Replacements in a nanobody against an AsnC family transcriptional regulator from Variovorax

Target, an AsnC family transcriptional regulator (possibly one domain of it): MSTDALAFCLDLGRAHASLTLKLDDDLGAFHGLNFADFTLLYMLLRAEQGRMPMVELARTLGLSMSALIRKMVLLEKTGLAERVEGSGNDTRRHAALRSGGRQLVRDAVTTVEAHCKEAVRCVDQRQLADAHELLRAL
Starting nanobody, the first working design: EVQLVESGGGLVQAGGSLRLSCVASGITLSRQANAWYRQPPGNERDWVATIIRRNPYYADSVKGRFTVSRDNAKNTLYLQMNSLEPEDTATYYCWDNKYDIWGQGTLVTVSS

Folding the sequences together gives this model.
Amino acid sequence: MSTDALAFCLDLGRAHASLTLKLDDDLGAFHGLNFADFTLLYMLLRAEQGRMPMVELARTLGLSMSALIRKMVLLEKTGLAERVEGSGNDTRRHAALRSGGRQLVRDAVTTVEAHCKEAVRCVDQRQLADAHELLRAL
Amino acid sequence: EVQLVESGGGLVQAGGSLRLSCVASGITLSRQANAWYRQPPGNERDWVATIIRRNPYYADSVKGRFTVSRDNAKNTLYLQMNSLEPEDTATYYCWDNKYDIWGQGTLVTVSS
């Protein structure tokens, strides 16, 4: 019996929305962030030299370029991130993390990790690893 | 009407101190990201400091010398500037994230 792809996609959507609601509450209360912006900033924190091409960041986050630009405009005004020119032979615009943004993300990681651990506390490690590999393939 | 009004600018000698204020009306600052920017003569606006909730963040050029704070009872954002240098000469602006608005600015001149 094959797994119903529609049911899977709907469940994925519900699980994401449920986790996001909880994360947005705590990120908002303690750090003034939502989870989508935390994810963007976290990708930059982990990126080589704290920067990524905008096109790569949009693809990784699952955003249109216009949606990413709107987020960056607000993040730039807070002083957390900026858009910069590429270096060397790379002519693409990059998103880069400012020092304030690095500090904010480092402060917020503990909050996010605590919720993530709670969210999966009843999932055995084998199932979690299989699900992680599945999500990476989508 | 939502507005932000900066004050506290003026002329000060290098090494001196000033405290800038930004009074908000029509909004409550207590839960918003608020920032200070500065525009040196003939240059672009540069980010100075941001306060989000109770947590401050600073540009490297001002860290250790400037302190951003917010008084919720007075609905006012502050920038305490110590050890001022001629390079700190600029018009200082406050900004509110929720409404994406700026104040009109207050001029700080640091003489050597």
């Amino acid at each position: 019996m094959s797994t119903d792809a529609l049911a899977f996609c709907l469940d994925l959507g519900r699980a994401h929305a449920s986790l996001t609601l909880k994360l947005d509450d705590d990120l908002g209360a303690f750090h003034g962030l939502n989870f989508a912006d935390f994810t963007l900033l976290y990708m930059l924190l982990r990126a080589e030299q704290g920067r990524m091409p905008m096109v790569e960041l949009a693809r990784t986050l699952g955003l249109s370029m216009s949606a990413l630009i709107r987020k960056m405009v607000l993040l730039e005004k807070t002083g957390l991130a900026e858009r910069v020119e590429g270096s060397g032979n790379d002519t693409r615009r990059h998103a880069a993390l400012r020092s304030g943004g690095r500090q904010l993300v480092r402060d917020a990681v503990t909050t996010v990790e605590a919720h993530c651990k709670e969210a999966v506390r009843c999932v055995d490690q084998r199932q979690l690893a299989d699900a992680h590999e599945l999500l990476r393939a989508l | 009407e939502v507005q932000l009004v900066e004050s506290g600018g003026g002329l000060v000698q290098a090494g001196g101190s000033l405290r800038l204020s930004c009074v908000a009306s029509g909004i409550t600052l207590s839960r918003q990201a608020n920032a200070w920017y500065r525009q040196p003569p003939g240059n672009e606006r540069d980010w100075v400091a941001t306060i989000i909730r109770r947590n401050p963040y600073y540009a490297d050029s001002v860290k250790g010398r400037f302190t951003v704070s917010r008084d919720n009872a007075k609905n006012t954002l502050y920038l305490q500037m110590n050890s001022l240098e001629p390079e700190d000469t600029a018009t200082y602006y406050c900004w509110d994230n929720k409404y994406d608005i700026w104040g009109q600015g207050t001029l700080v001149t640091v003489s050597s």

Every structure and every binding outcome below was computed; no laboratory measurement of affinity supports any of them. Residues are numbered sequentially along each chain shown, not by an antibody numbering scheme.

1. The first variant carried p.Ile52Phe, in CDR2 of the binder. It was expected to be a weaker binder than the working design, which stayed unchanged. Ile52 had packed against the target's Gly32. With Phe52 the model gave no placement reliable enough to read contacts from. The larger aromatic ring may simply have been too bulky for this spot.

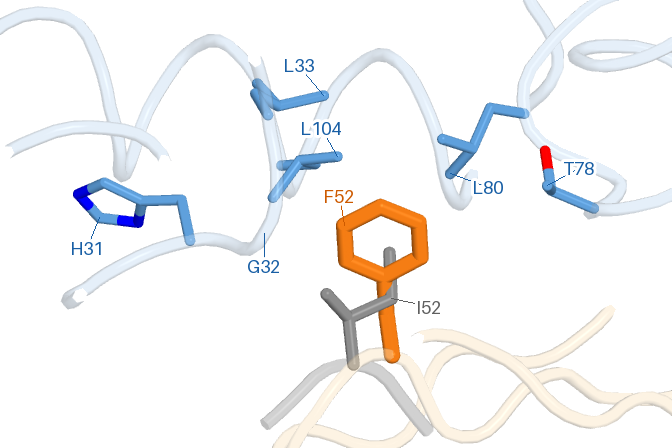
Close-up of p.Ile52Phe with the target's His31, Gly32, Leu33, Thr78, Leu80 and Leu104; the old side chain is gray, the new one orange and the target blue. Throughout, dashed lines are the polar contacts of just the one model drawn; a bond that most other predictions lack is treated as absent in the text.

2. The next variant put a different side chain at the same CDR2 position, p.Ile52Leu. Its computed binding was about level with that of the working design, and the replacement was not carried forward. Ile52 had rested on the target's Gly32, whereas Leu52 was modelled against the target's Leu104. Both side chains are nonpolar and similar in size, which may be why one contact could stand in for the other.

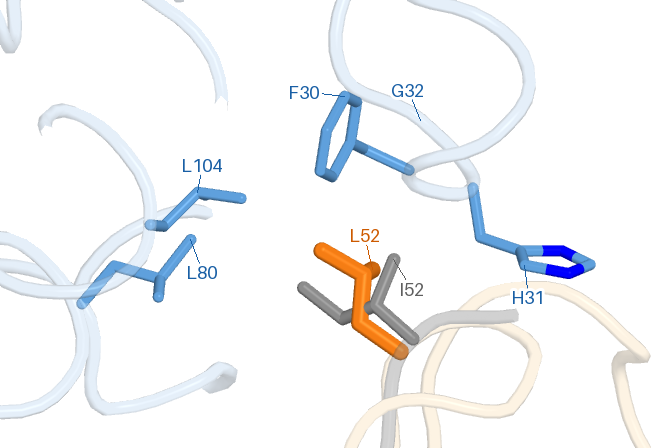
Close-up of p.Ile52Leu with the target's Phe30, His31, Gly32, Leu80 and Leu104.

3. This variant combined p.Gln32Met in CDR1, p.Arg53Ser in CDR2 and p.Asn97Tyr in CDR3. Computed binding went up by a large margin, and all three replacements entered the working design. Gln32 had made no lasting contact, and Met32 came only lightly against the target's Gly32 and Asn34. Arg53 had hydrogen-bonded to the backbone of the target's Ala29 and packed on Ala29 and Gly32; Ser53 instead hydrogen-bonded to the backbone of Phe30 and packed on His31. Asn97 had grazed the target's Leu74, while Tyr97 packed on Leu74 and Thr78 and hydrogen-bonded to Asp37. Elsewhere, the binder's Tyr37 lost a hydrogen bond to the backbone of the target's Glu76, and the binder's Asp60 lost one to Ser99. Tyr97 offers both an aromatic ring and a hydroxyl, which may have helped, but the three changes came together and their shares cannot be separated.

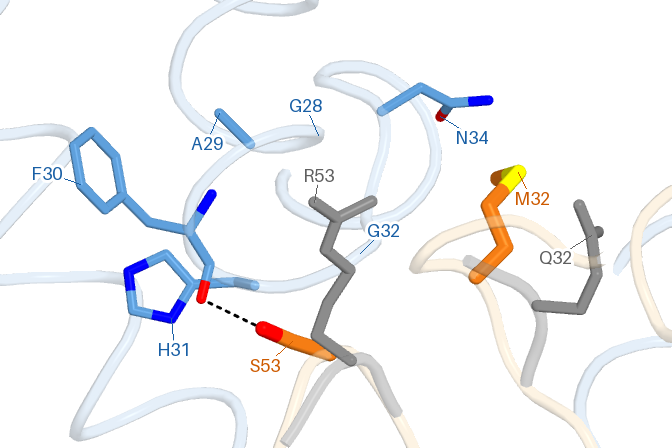
Close-up of p.Arg53Ser and p.Gln32Met with the target's Gly28, Ala29, Phe30, His31, Gly32 and Asn34.

4. Here the replacement was p.Tyr57Leu, in CDR2. The variant scored above the working design by a clear margin, and Leu57 was carried forward alongside Met32, Ser53 and Tyr97. Tyr57 had packed on the target's Leu80 and Gly100; Leu57 kept only Gly100. The binder's Met32 now packed on the target's Gly32 and Leu33, and its Trp47 gave up a hydrogen bond and packing at Thr78 while gaining contact with Arg98. A smaller nonpolar side chain may let the surroundings settle better, though this mixed exchange of contacts does not really explain the gain.

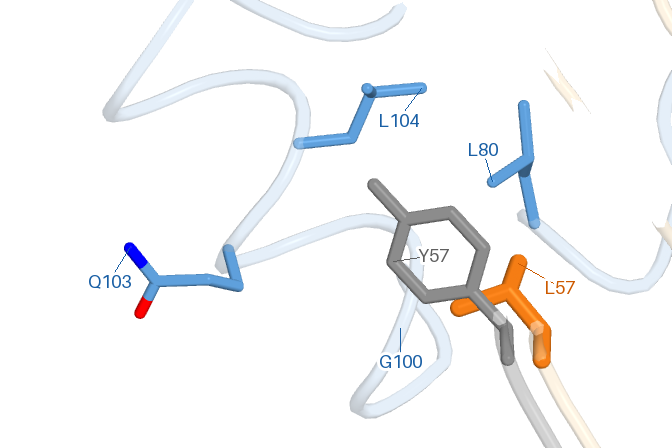
Close-up of p.Tyr57Leu with the target's Leu80, Gly100, Gln103 and Leu104.

5. Three replacements were made together: p.Ala33Thr in CDR1, p.Ser53His in CDR2 and p.Tyr97Thr in CDR3. The variant was far inferior by the score, and the working design stood. Ala33 had packed on the target's Thr78, Ser53 had bonded to the backbone of Phe30 and packed on His31, and Tyr97 had reached Asp37, Leu74 and Thr78. No trustworthy new arrangement emerged, so the fate of these contacts is unknown. Losing the aromatic ring at 97 is one plausible contributor among the three.

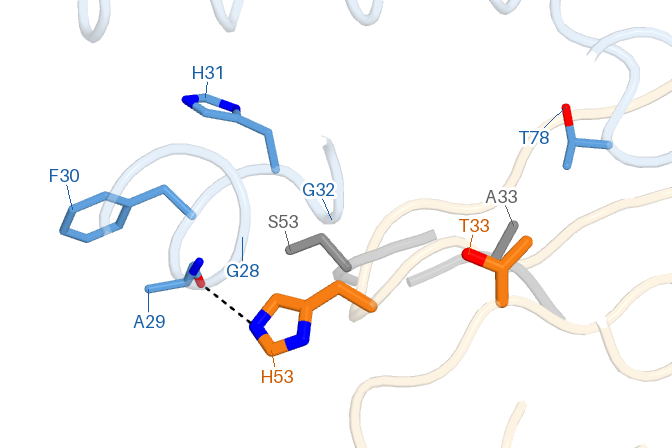
Close-up of p.Ser53His and p.Ala33Thr with the target's Gly28, Ala29, Phe30, His31, Gly32 and Thr78.

6. In CDR3, p.Asp100Glu was tried alone. It was expected to reduce affinity, and Asp100 was retained. Asp100 had packed on the target's Leu74 and formed a salt bridge with Lys77. Glu100 kept the Leu74 contact but lost the salt bridge. Since the two side chains carry the same charge, the extra length of glutamate is the likely problem.

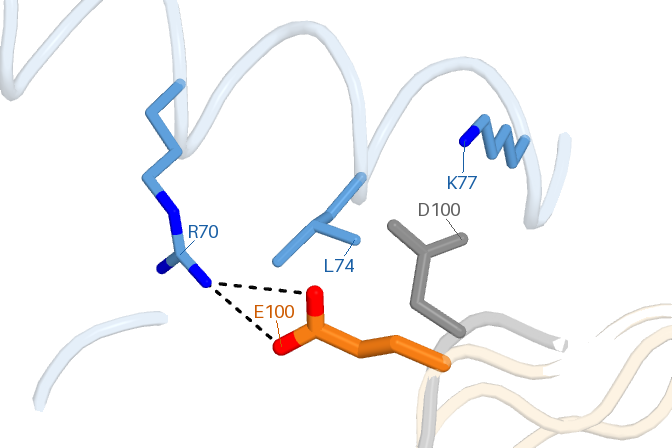
Close-up of p.Asp100Glu with the target's Arg70, Leu74 and Lys77.

7. The variant p.Leu57Ser returned to CDR2. Computed binding went down sharply, so Leu57 remained. Leu57 had packed on the target's Gly100, and Ser57 held no lasting contact. The binder's Ile52 picked up packing on the target's Leu80, evidently without making up the difference. A small polar side chain probably cannot replace the nonpolar surface that leucine offers here.

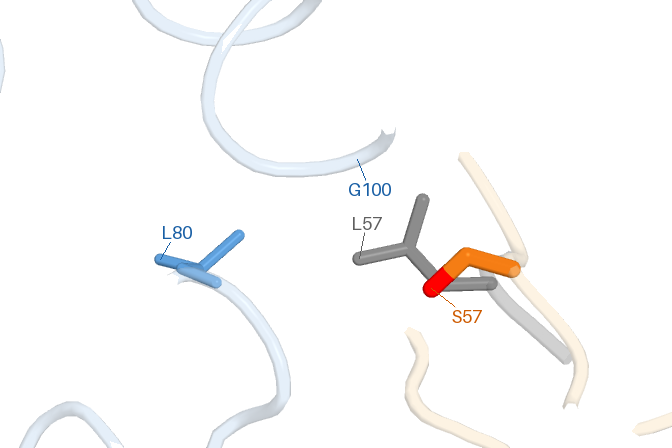
Close-up of p.Leu57Ser with the target's Leu80 and Gly100.

8. At the binder's CDR1, p.Arg31Phe was the single replacement. It left the score essentially unchanged and was not adopted. Arg31 had hydrogen-bonded to the backbone of the target's Ala29 and packed on that residue. Phe31 lost the bond and lay loosely near Gly28, Ala29 and Gly32, while the binder's Trp95 lost its packing on the target's Leu74. The near-level result suggests that Arg31's hydrogen bond contributes little overall, or that the ring's light contacts offset its loss.

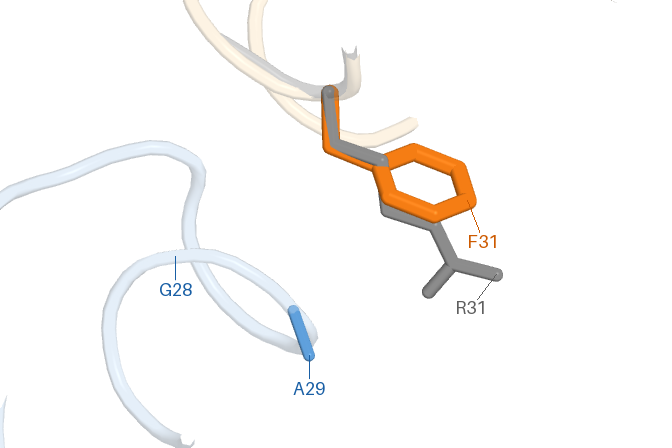
Close-up of p.Arg31Phe with the target's Gly28 and Ala29.

9. This variant joined p.Met32Leu in CDR1, p.Leu57Tyr in CDR2 and p.Tyr97Leu in CDR3. It was expected to be a much weaker binder, and none of the three was kept. Leu32 still packed on the target's Gly32 but no longer on Leu33. Tyr57 spread over Leu80, Gly100, Gln103 and Leu104, more than Leu57 had touched. Leu97 kept Leu74 but lost Thr78 and the hydrogen bond to Asp37, which a leucine side chain cannot form. That loss may have mattered, although the drop belongs to the whole set.

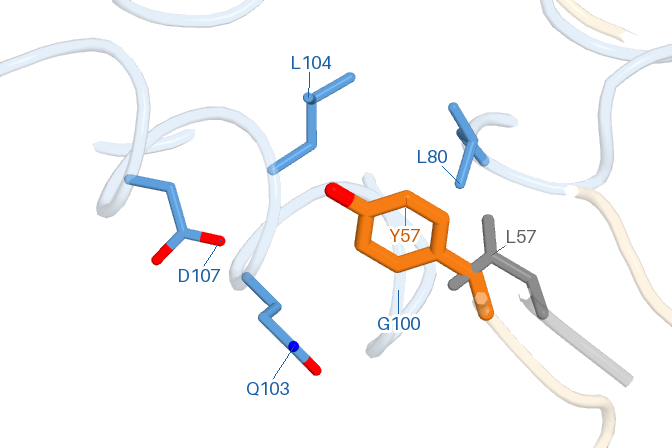
Close-up of p.Leu57Tyr with the target's Leu80, Gly100, Gln103, Leu104 and Asp107.

10. Another combination brought p.Met32Ile in CDR1, p.Ser53Arg in CDR2 and p.Tyr97Asn in CDR3. The variant scored far below the working design, which was left as it was. Ile32 kept the target's Gly32 but not Leu33. Arg53 hydrogen-bonded to the backbone of Gly28 and packed on Gly32, in place of serine's contacts with Phe30 and His31. Asn97 had no lasting partner. The binder's Arg31 also lost its contacts with Ala29, and its Ala33 lost Thr78. Asparagine lacks tyrosine's ring, a likely part of the trouble, but the data do not isolate it.

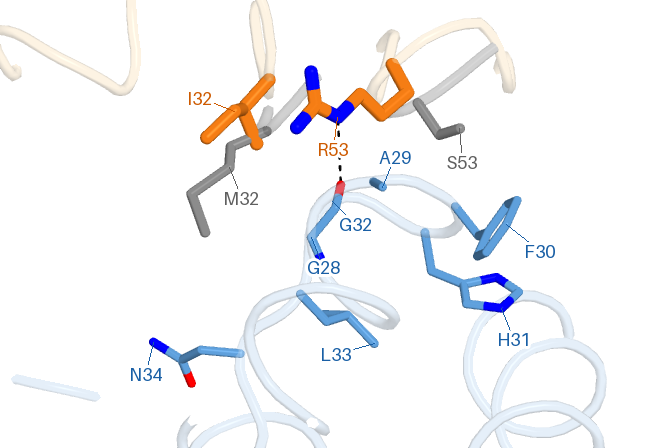
Close-up of p.Ser53Arg and p.Met32Ile with the target's Gly28, Ala29, Phe30, His31, Gly32, Leu33 and Asn34.

11. The replacements here were p.Ala33Tyr in CDR1 with p.Thr50Asn and p.Leu57Tyr in CDR2. Together they were expected to reduce affinity greatly, and the working design was unchanged. Ala33 had packed on the target's Thr78, Thr50 had packed on the same residue and hydrogen-bonded to its backbone, and Leu57 had packed on Gly100. The variant's own contacts could not be read with confidence. Tyrosine is much larger than the alanine it replaced at 33, so crowding is possible.

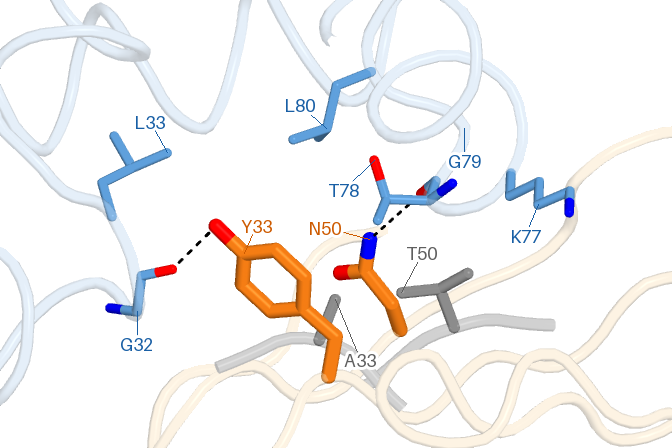
Close-up of p.Ala33Tyr and p.Thr50Asn with the target's Gly32, Leu33, Lys77, Thr78, Gly79 and Leu80.

12. One replacement was placed in each CDR: p.Met32Asp, p.Ile52Phe and p.Tyr97Phe. By the score the variant was greatly inferior, and all three were dropped. Met32 had packed on the target's Gly32 and Leu33, Ile52 on Gly32 and Leu104, and Tyr97 on Leu74 and Thr78 with its bond to Asp37. The model offered no dependable replacement for these contacts. Aspartate's charge seems ill suited to the nonpolar packing methionine had supplied, though the other two changes may share the blame.

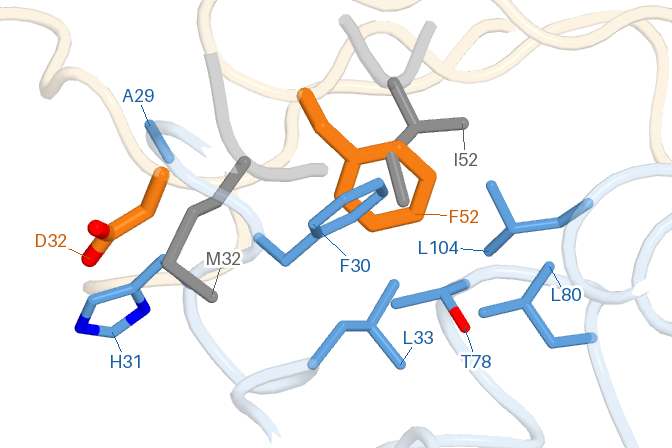
Close-up of p.Ile52Phe and p.Met32Asp with the target's Ala29, Phe30, His31, Leu33, Thr78, Leu80 and Leu104.

13. This variant held p.Ala35Ser in CDR1, p.Leu57Val in CDR2 and p.Trp95Phe in CDR3. Computed binding fell steeply, and the working design kept its original residues. Ala35 had only brushed the target's Lys77 and Leu57 had packed on Gly100, while Trp95 had covered Leu74, Lys77 and Thr78. No new pose was firm enough to interpret. Phenylalanine is aromatic but smaller than tryptophan, so it may have covered less of the target.

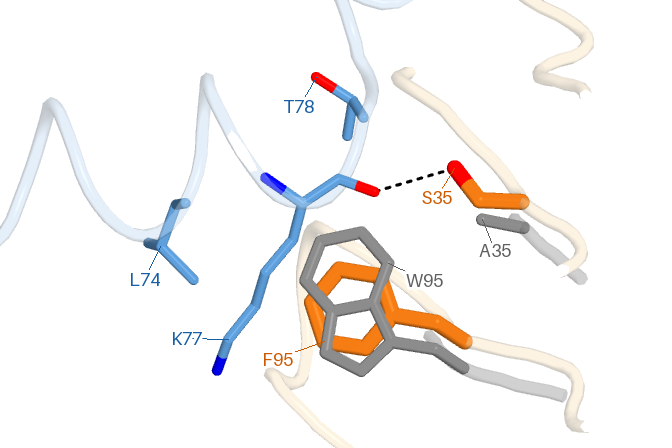
Close-up of p.Trp95Phe and p.Ala35Ser with the target's Leu74, Lys77 and Thr78.

14. Next came p.Leu57Phe in CDR2 together with p.Trp95Glu and p.Asp100Asn in CDR3. The set was predicted to bind far more weakly, and nothing was carried forward. It altered the residue on the target's Gly100, the tryptophan on Leu74, Lys77 and Thr78, and the aspartate paired with Lys77. The resulting interface could not be modelled with confidence. Asparagine is neutral and cannot form that salt bridge, which offers a partial explanation at most.

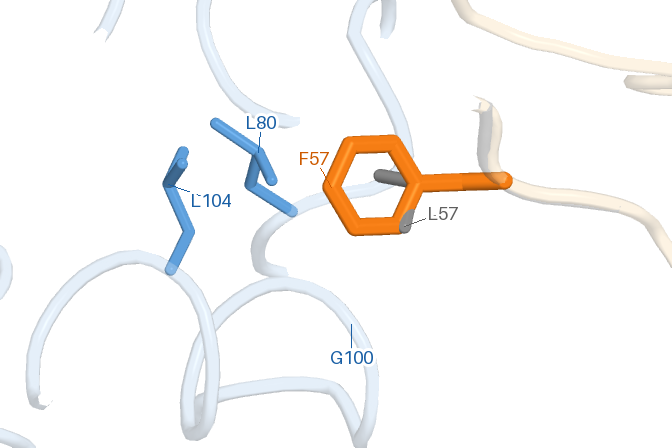
Close-up of p.Leu57Phe, the variant laid onto the earlier design's pose, with the target's Leu80, Gly100 and Leu104.

15. In CDR2, p.Ser53Pro was tested by itself. It scored far below the working design, and Ser53 stayed. Ser53 had hydrogen-bonded to the backbone of the target's Phe30 and packed on His31. Pro53 packed more widely, on Ala29, Phe30, His31 and Gly32, but lost the hydrogen bond. The binder's Arg31 also lost its bond to the Ala29 backbone, and Ile52 its packing on Gly32, while Asn55 gained a bond to Asp107. Proline's side chain has no hydrogen-bonding group, and the added packing apparently did not compensate.

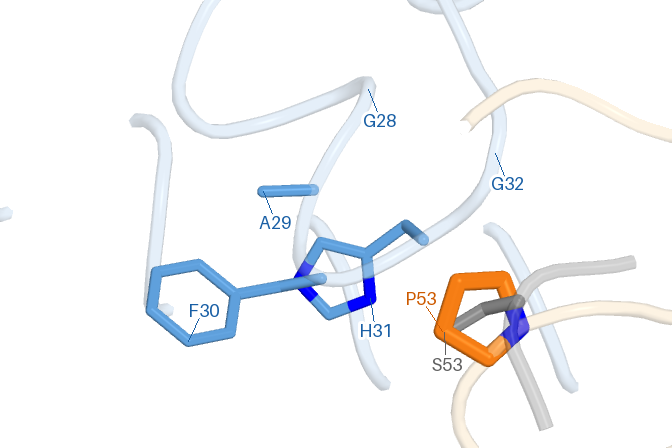
Close-up of p.Ser53Pro with the target's Gly28, Ala29, Phe30, His31 and Gly32.

16. The variant p.Trp95Ile changed a single CDR3 residue. It was expected to be a far weaker binder, and Trp95 was retained. Trp95 had packed on the target's Leu74, Lys77 and Thr78; with Ile95 no reliable pose was found. Isoleucine is nonpolar but smaller and not aromatic, so it probably cannot cover the same surface.

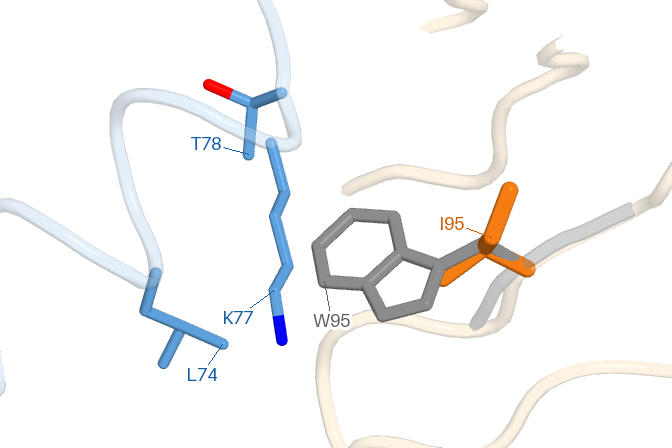
Close-up of p.Trp95Ile, the variant laid onto the earlier design's pose, with the target's Leu74, Lys77 and Thr78.

The best design overall was therefore the one reached with variant 4, carrying Met32, Ser53, Leu57 and Tyr97. It is predicted to bind much more strongly than the starting nanobody.

Final design: EVQLVESGGGLVQAGGSLRLSCVASGITLSRMANAWYRQPPGNERDWVATIISRNPLYADSVKGRFTVSRDNAKNTLYLQMNSLEPEDTATYYCWDYKYDIWGQGTLVTVSS

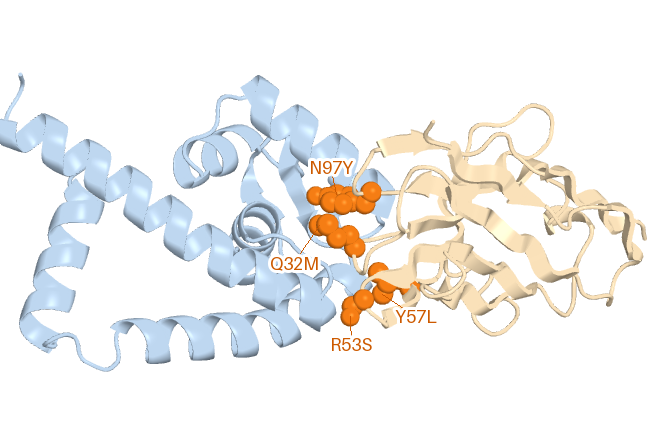
The whole final complex, with the target pale blue, the binder pale orange and the side chains that differ from the start shown as orange spheres.

What the predictions favor for this target is a nonpolar and aromatic binding surface with a few well-placed polar contacts. The clearest evidence comes from single replacements. Position 95 favors tryptophan over the target's Leu74, Lys77 and Thr78, and isoleucine is disfavored. Position 57 favors leucine against Gly100: tyrosine scored lower and serine much lower. Position 100 favors aspartate, whose charge and length both appear to suit Lys77. Position 53 favors a small side chain that can hydrogen-bond to the Phe30 backbone, and proline is best avoided.

Other lessons are less certain. Position 97 seems to want tyrosine, able to pack on Leu74 and Thr78 and to bond with Asp37, but every change there was made in company. The same doubt covers methionine at 32, alanine at 33 and threonine at 50. Position 52 accepted isoleucine or leucine about equally in the starting design, while phenylalanine was disfavored. Position 31 looks tolerant, since arginine and phenylalanine scored alike. The framework residues Tyr37 and Trp47 also touch the target, at Lys77 and at Gly79 and Arg98, but neither was varied. Overall, the predictions advise against trading the nonpolar contacts for small polar or charged groups, and against assuming that more contacts mean stronger binding.